# Tuning a minibinder against PaaJ

The target is the phenylacetate-CoA oxygenase subunit PaaJ from Bacillales.

Target sequence: METQIKVEEVWETLKQVKDPELPTVSIVEMGMVKDVRCHGQAVEVEIIPTFVGCPALELIKKDVVQHLKALFPEEQIKVRFVLDIPWTSDRISEEGRENLKKMGIAPPPREYQAGQKWIVKCPYCHSPKTVMENLFGPTACRSILYCTKCKNPFEAIKPV

Starting binder: SELRRIKLFHRMMQIMSLVYAKVNGKVPDPQSFNYKDAEELVRSMPREEIYEIMKEAKAKYGYPYPVSEEEIYEILDEGLEVFREMMREFYERQ

Backbone model:
Amino acid sequence: METQIKVEEVWETLKQVKDPELPTVSIVEMGMVKDVRCHGQAVEVEIIPTFVGCPALELIKKDVVQHLKALFPEEQIKVRFVLDIPWTSDRISEEGRENLKKMGIAPPPREYQAGQKWIVKCPYCHSPKTVMENLFGPTACRSILYCTKCKNPFEAIKPV
Amino acid sequence: SELRRIKLFHRMMQIMSLVYAKVNGKVPDPQSFNYKDAEELVRSMPREEIYEIMKEAKAKYGYPYPVSEEEIYEILDEGLEVFREMMREFYERQ
Repeated sequence: METQIKVEEVWETLKQVKDPELPTVSIVEMGMVKDVRCHGQAVEVEIIPTFVGCPALELIKKDVVQHLKALFPEEQIKVRFVLDIPWTSDRISEEGRENLKKMGIAPPPREYQAGQKWIVKCPYCHSPKTVMENLFGPTACRSILYCTKCKNPFEAIKPV
Repeated sequence: SELRRIKLFHRMMQIMSLVYAKVNGKVPDPQSFNYKDAEELVRSMPREEIYEIMKEAKAKYGYPYPVSEEEIYEILDEGLEVFREMMREFYERQ
């Protein structure tokens, strides 16, 4: 009788899979894992890509497979990208938001509605006196801003 | 490598955004950024001017952009085609 691997163990393993565009944050913390289903020795992981057409998707798939090979035969690991549900920045967990702040990256506001002005507070001094310098940071999901109070540049995750 | 392609793509987006903002006098909103217009600006602008825009951006706010002439020209030489290829891949997945 084969030992059945519990879904919870798969979720714990997936917390070790980092977003290659935000390596301090896991794909679980980013809210990218929609569902995990186990069927005997097989597993299916559903992933919602961040921002349409994230260029790192193949890297994420490879990393998921590499981590799950410890639990399942490789040929029994399926990773599926879910394109019919848009990723929203509200999916970032509170743990993910705290990890972003620890790295000096302002997390996105919750419940942001299109057309609202995106006001970003400085992650260092908490001042709202910030200006956007560049729509894009080191990755597409980030922007570059400057705090006019404490005179520090910083990065922020765009609300979607 | 795929990681290298991803890094070039993001560097190209940063350059395109700065050039676009310089020409238009303001940083665009995320919803209104026109990637095609920005790419055309970068392709048509003398690379020395792009270099000066990057230097000015780093000097103004201190964000650590790559500002060596050699590095910027390397990004421009390779990054425009990487950007076009990855954008095509995005639209083909839709």

Every structure and outcome here is a prediction, and none rests on a binding measurement.

## The binder's first helix and following loop

The first candidate is F33→V/R93→E. Binder F33 rests against target L135 and F136, while R93 grazes target G53 and C54. For this binder, the pair is predicted to hinder binding severely. No reliable pose emerges. Valine may be too short to replace the ring, though the charge reversal could also matter.

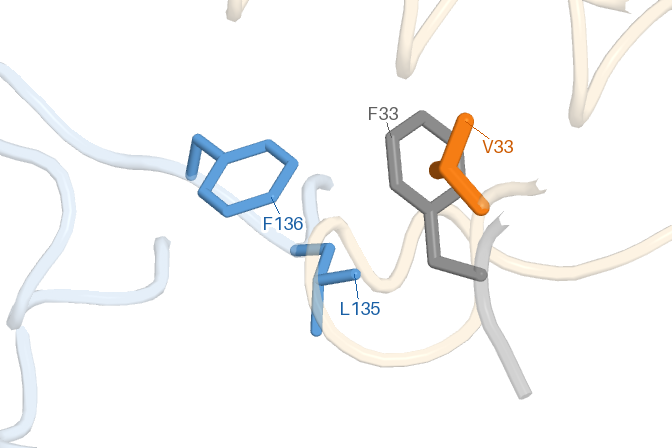
F33→V overlaid on the earlier pose by target L135 and F136, with the old side chain gray, the new one orange and target residues blue. These views use one predicted model apiece and draw its polar contacts as dashes; only those that persist from model to model count as bonds in the text.

Next is E2→L/F9→Q. Binder E2 brushes target P55, and F9 has no steady partner. The variant is expected to lose much of its affinity. It cannot be placed with confidence, which such sparse contacts do not explain.

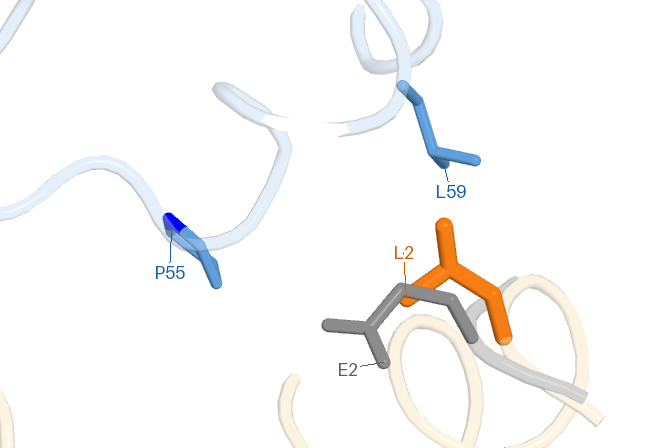
E2→L overlaid on the earlier pose near target P55 and L59.

P28→A changes a loop proline that just reaches target L135. Given this mutation, we would expect diminished binding. A28 now skims target Q116, K117 and W118, and binder V27 leaves target M132 and E133. Proline's stiffness may help position this loop.

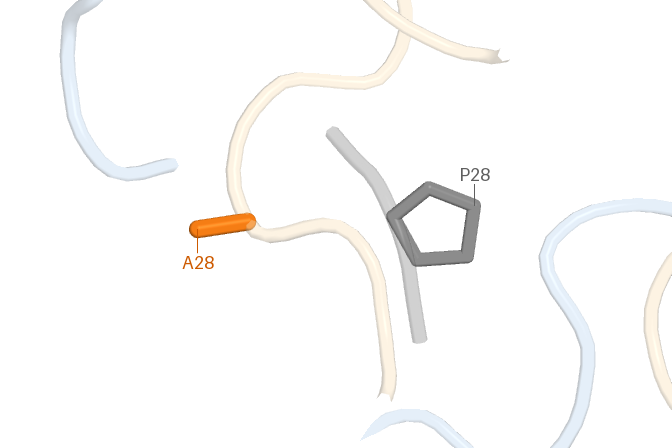
P28→A, with the old binder overlaid on the new pose.

In E2→L/Q14→N/L18→I/F33→Y, E2 and F33 start with the contacts above. Binder Q14 lies against target F136 and G137 and hydrogen-bonds to the G137 backbone. Its own backbone bonds to target N134, which L18 also touches. Relative to the current lead, still the starting design, this is predicted to be a far poorer binder. Its placement is uncertain, and no single mutation can be blamed.

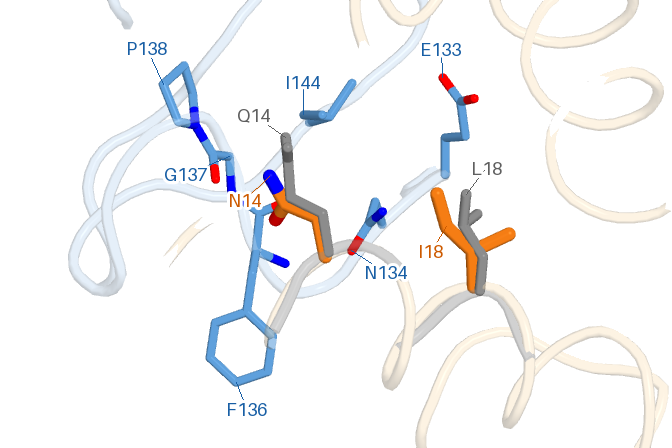
Q14→N/L18→I overlaid on the earlier pose near target N134, F136 and G137.

Q14→M alone replaces the amide that bonds to target G137. It is predicted to help binding, and becomes the current lead. M14 keeps the backbone bond to target N134 and nestles against G137 and I144, while binder L3 gains target L59 and Y63 gains target P138. A flexible, nonpolar chain seems to suit this spot well enough to offset lost hydrogen bonds.

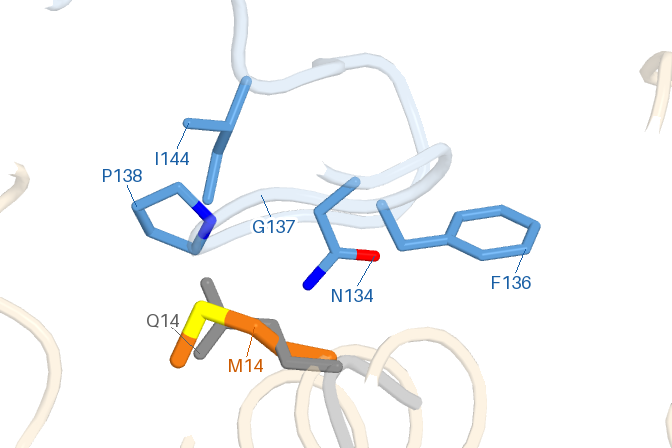
Q14→M among target N134, F136, G137, P138 and I144.

## The last helix and the target's 130s segment

L18→Q/F90→Y alters a leucine now only skimming target E133 and N134, and a ring lying on target V52 and G53. The variant is expected to lose a great deal of affinity. Q18 stays marginal, Y90 shifts to target C54 and P55, and binder I6 and Y63 lose some packing despite gains by M14 and Y91. The added hydroxyl may nudge the binder out of register, but its effect is not isolated.

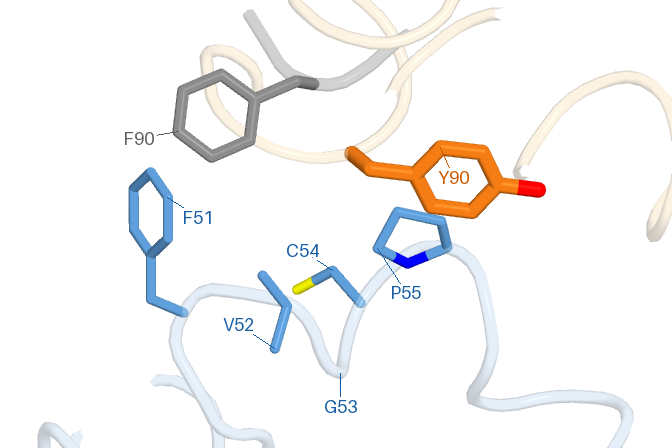
F90→Y beside target F51 through P55.

L3→F/V27→L enlarges binder L3, which meets target L59, and V27, which sits against target M132, E133 and L135. Given both, we would expect greatly diminished binding. No convincing complex forms, perhaps because one site or both lack room.

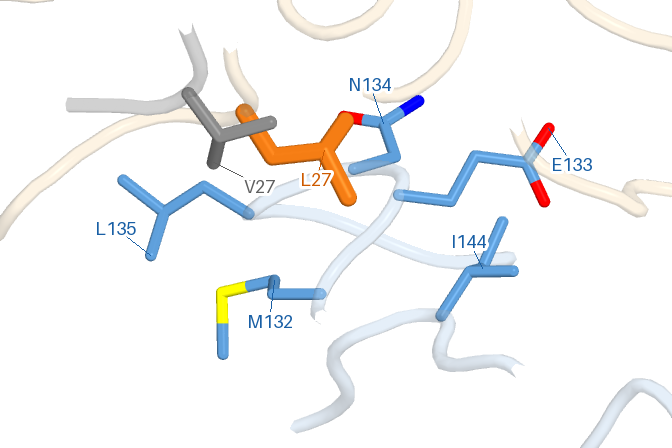
V27→L overlaid on the earlier pose near target M132 through L135.

F33→V/F90→A removes the rings covering target L135 and F136 and target V52 and G53, respectively. Relative to the current lead, the computed result is a much poorer binder. It has no dependable pose, plausibly because two separate patches lose nonpolar cover.

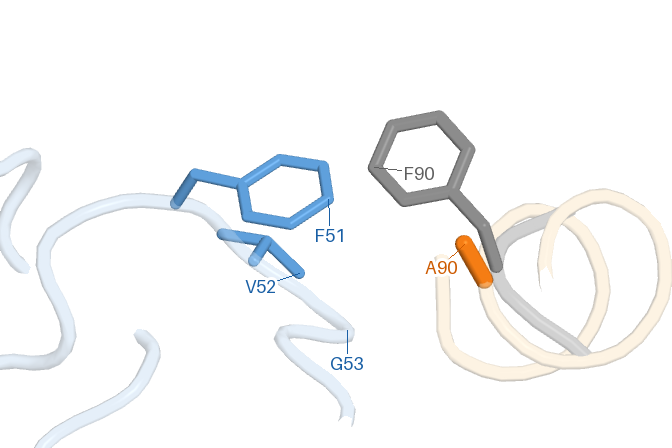
F90→A overlaid on the earlier pose beside target F51, V52 and G53.

Next comes M13→P/L18→K/P28→L/Q31→H. Binder M13 leans on target F136, L18 and P28 make only glancing contacts, and Q31 makes no steady one. The set is predicted to hinder binding badly. K18 forms a salt bridge with target E133 and H31 reaches target Y112, but the pose shifts and binder Y63 loses target P138 and I144. P13 still touches target F136, yet proline may distort the first helix.

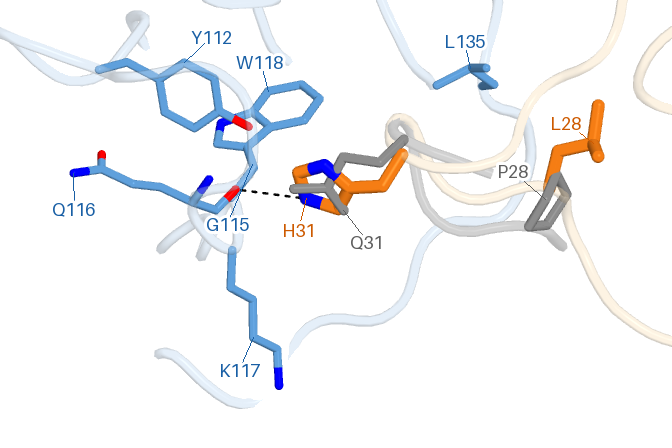
Q31→H/P28→L near target Y112, W118 and L135, with the old binder overlaid on the new pose.

M13→I/F90→L revisits the residues on target F136 and on target V52 and G53. The variant is expected to lose affinity. I13 retains its partner, but L90 merely grazes target F51, and binder Y63 slips off target I144 and P153. Leucine may cover this patch less well than a flat ring, though I13 could share responsibility.

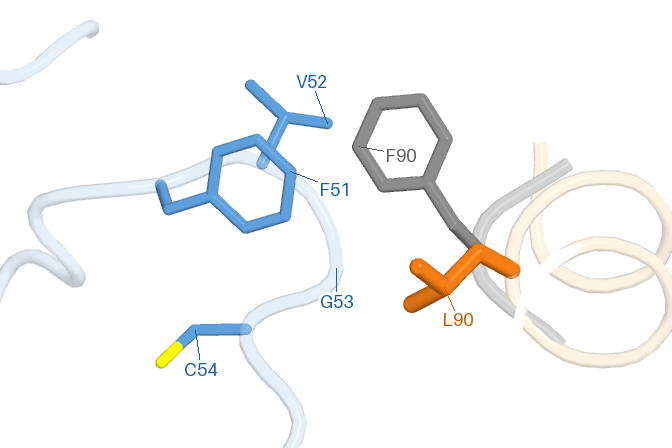
F90→L beside target F51 through C54.

## Around the target's E133 and I144

In E2→Q/K7→I/P28→A/Y61→R, binder E2 now touches target L59, K7 has no steady partner, P28 brushes target L135, and Y61 lies against target E133 and Y146. Given these mutations, we would expect improved binding, and all are carried forward in the new lead. R61 keeps the tyrosine's packing and adds a salt bridge to target E133. Q2 hydrogen-bonds to the target P55 backbone, while I7 and A28 make little or no contact. The new polar links are plausible causes, but neither is tested alone. P28→A, unfavorable by itself earlier, comes along too.

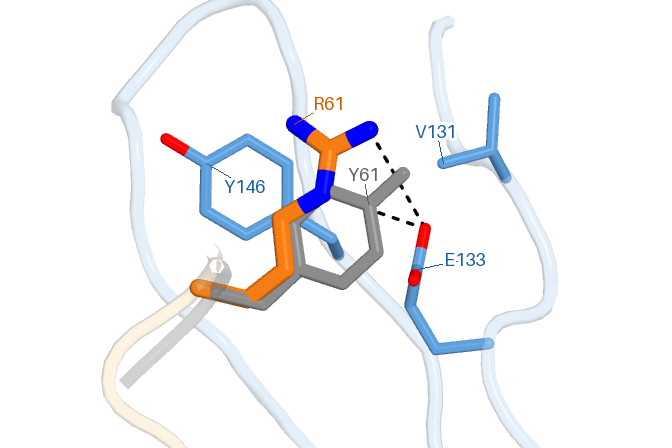
Y61→R beside target V131, E133 and Y146.

R61→V/G62→L/Y63→H/Q94→N changes the salt-bridging arginine and binder Y63, which spans target P138, I144 and P153 and hydrogen-bonds to E155. G62 and Q94 touch the target only lightly. Relative to the current lead, this is predicted to be a far poorer binder. V61 meets target I144, but the other new residues find no steady partners. Losing both the bridge and the tyrosine's broad footprint probably costs the most.

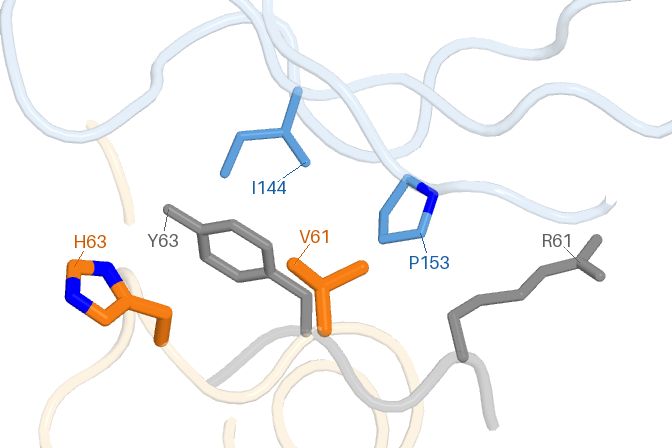
R61→V/Y63→H near target I144 and P153, with the old binder overlaid on the new pose.

## Around the target's F136

F33→L/Q94→D replaces the ring on target L135 and F136 and a terminal glutamine that skims target V52 and G53. The pair is predicted to hinder binding heavily. The binder finds no trustworthy placement, as with every F33 substitution so far. That suggests phenylalanine fits especially well, although it is never changed alone.

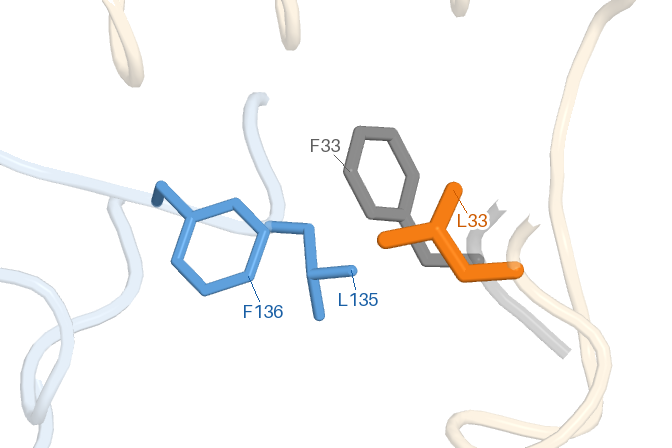
F33→L overlaid on the earlier pose by target L135 and F136.

M14→E swaps the methionine that rests on target G137 and bonds through its backbone to N134. The variant is expected to lose much of its affinity. E14 keeps only the backbone bond, and binder Q2, I6 and R61 each lose a contact. Since similarly sized, neutral glutamine is tolerated in the starting design, negative charge is the likely problem.

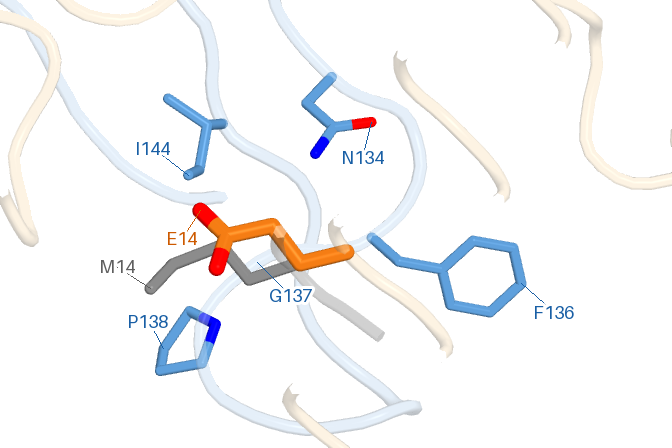
M14→E among target N134, F136, G137, P138 and I144.

Next is H10→W/M13→Q/R61→K/Y91→I. Binder H10 fits against target T139 and A140, bonding to the latter's backbone. M13 touches target F136, R61 pairs with target E133, and Y91 lies on target F51 and P55. Given this set, we would expect sharply diminished binding. No credible pose results. Tryptophan might crowd the target loop, but any of these changes could contribute.

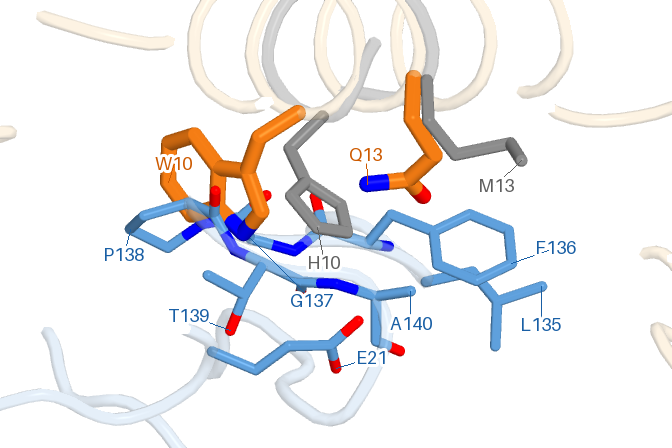
H10→W/M13→Q overlaid on the earlier pose near target E21 and L135 through A140.

Y35→F/R93→Y changes residues with no steady target contact in the current lead. The pair is predicted to make a better binder, and both mutations are kept. F35 settles against target F136, while Y93 remains unengaged. Binder S17 and Y91 gain hydrogen bonds to the backbones of target F136 and F51, respectively. Dropping the hydroxyl may favor nonpolar ring packing, though an indirect effect of Y93 is possible.

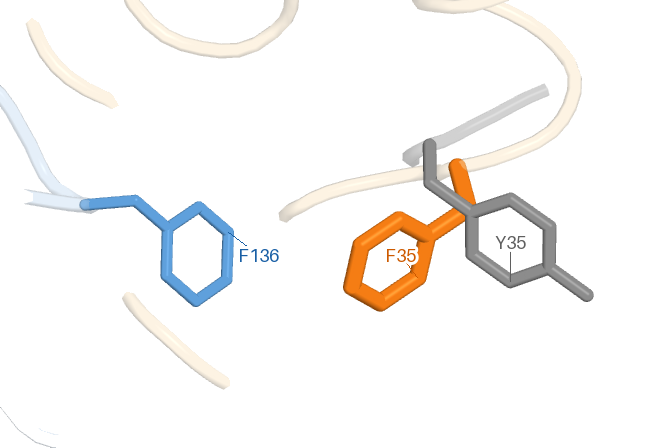
Y35→F beside target F136.

## The target's P55, E133 and N134

Q2→M/L18→Q/R61→E/Y65→G changes binder Q2, bonded to target P55; L18, against target N134; R61, paired with target E133; and Y65, which bonds to target N134 and touches I144. The set is predicted to hinder binding severely. The complex has no reliable arrangement. E61 would likely repel target E133, and glycine removes the tyrosine's side chain, but the effects cannot be separated.

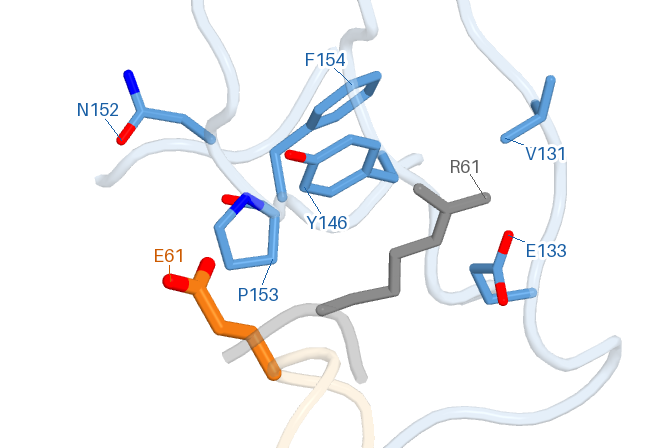
R61→E overlaid on the earlier pose near target E133, Y146 and P153.

## What the target wants

The best design overall carries E2→Q/K7→I/Q14→M/P28→A/Y35→F/Y61→R/R93→Y. It has a confidently modelled interface and is predicted to bind far better than the start.

Final binder: SQLRRIILFHRMMMIMSLVYAKVNGKVADPQSFNFKDAEELVRSMPREEIYEIMKEAKAKRGYPYPVSEEEIYEILDEGLEVFREMMREFYEYQ

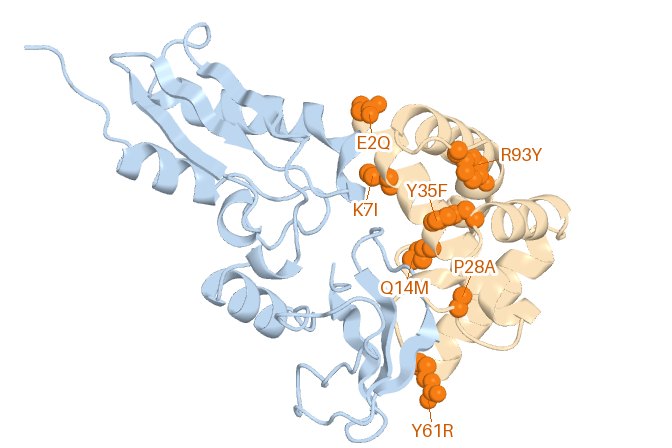
The final complex, with the target pale blue, the binder pale orange and side chains that differ from the start as orange spheres.

The predictions favor nonpolar cover around target L135 and F136, supplied by binder M13, V27, P30, F33 and F35. The clearest single preference is at binder position 14: methionine over glutamine, with glutamate to be avoided. Alongside, binder H10 hydrogen-bonds to target E21 and A140, and S17 and Y65 to target N134.

Facing target E133, the predictions favor arginine at binder position 61, next to a tyrosine at 63 that can both cover target I144 and P153 and bond to E155. The target patch from F51 to L59 takes binder Q2 as a hydrogen-bonding partner, aliphatic chains at 3 and 6, methionine at 86, and rings at 90 and 91.

Candidates that replace binder F33, F90, Y63 or Y65, enlarge H10 or V27, or put proline at 13 or an acid at 61 all fare worse in the predictions. Those changes always come with others, so they are warnings rather than separately established rules.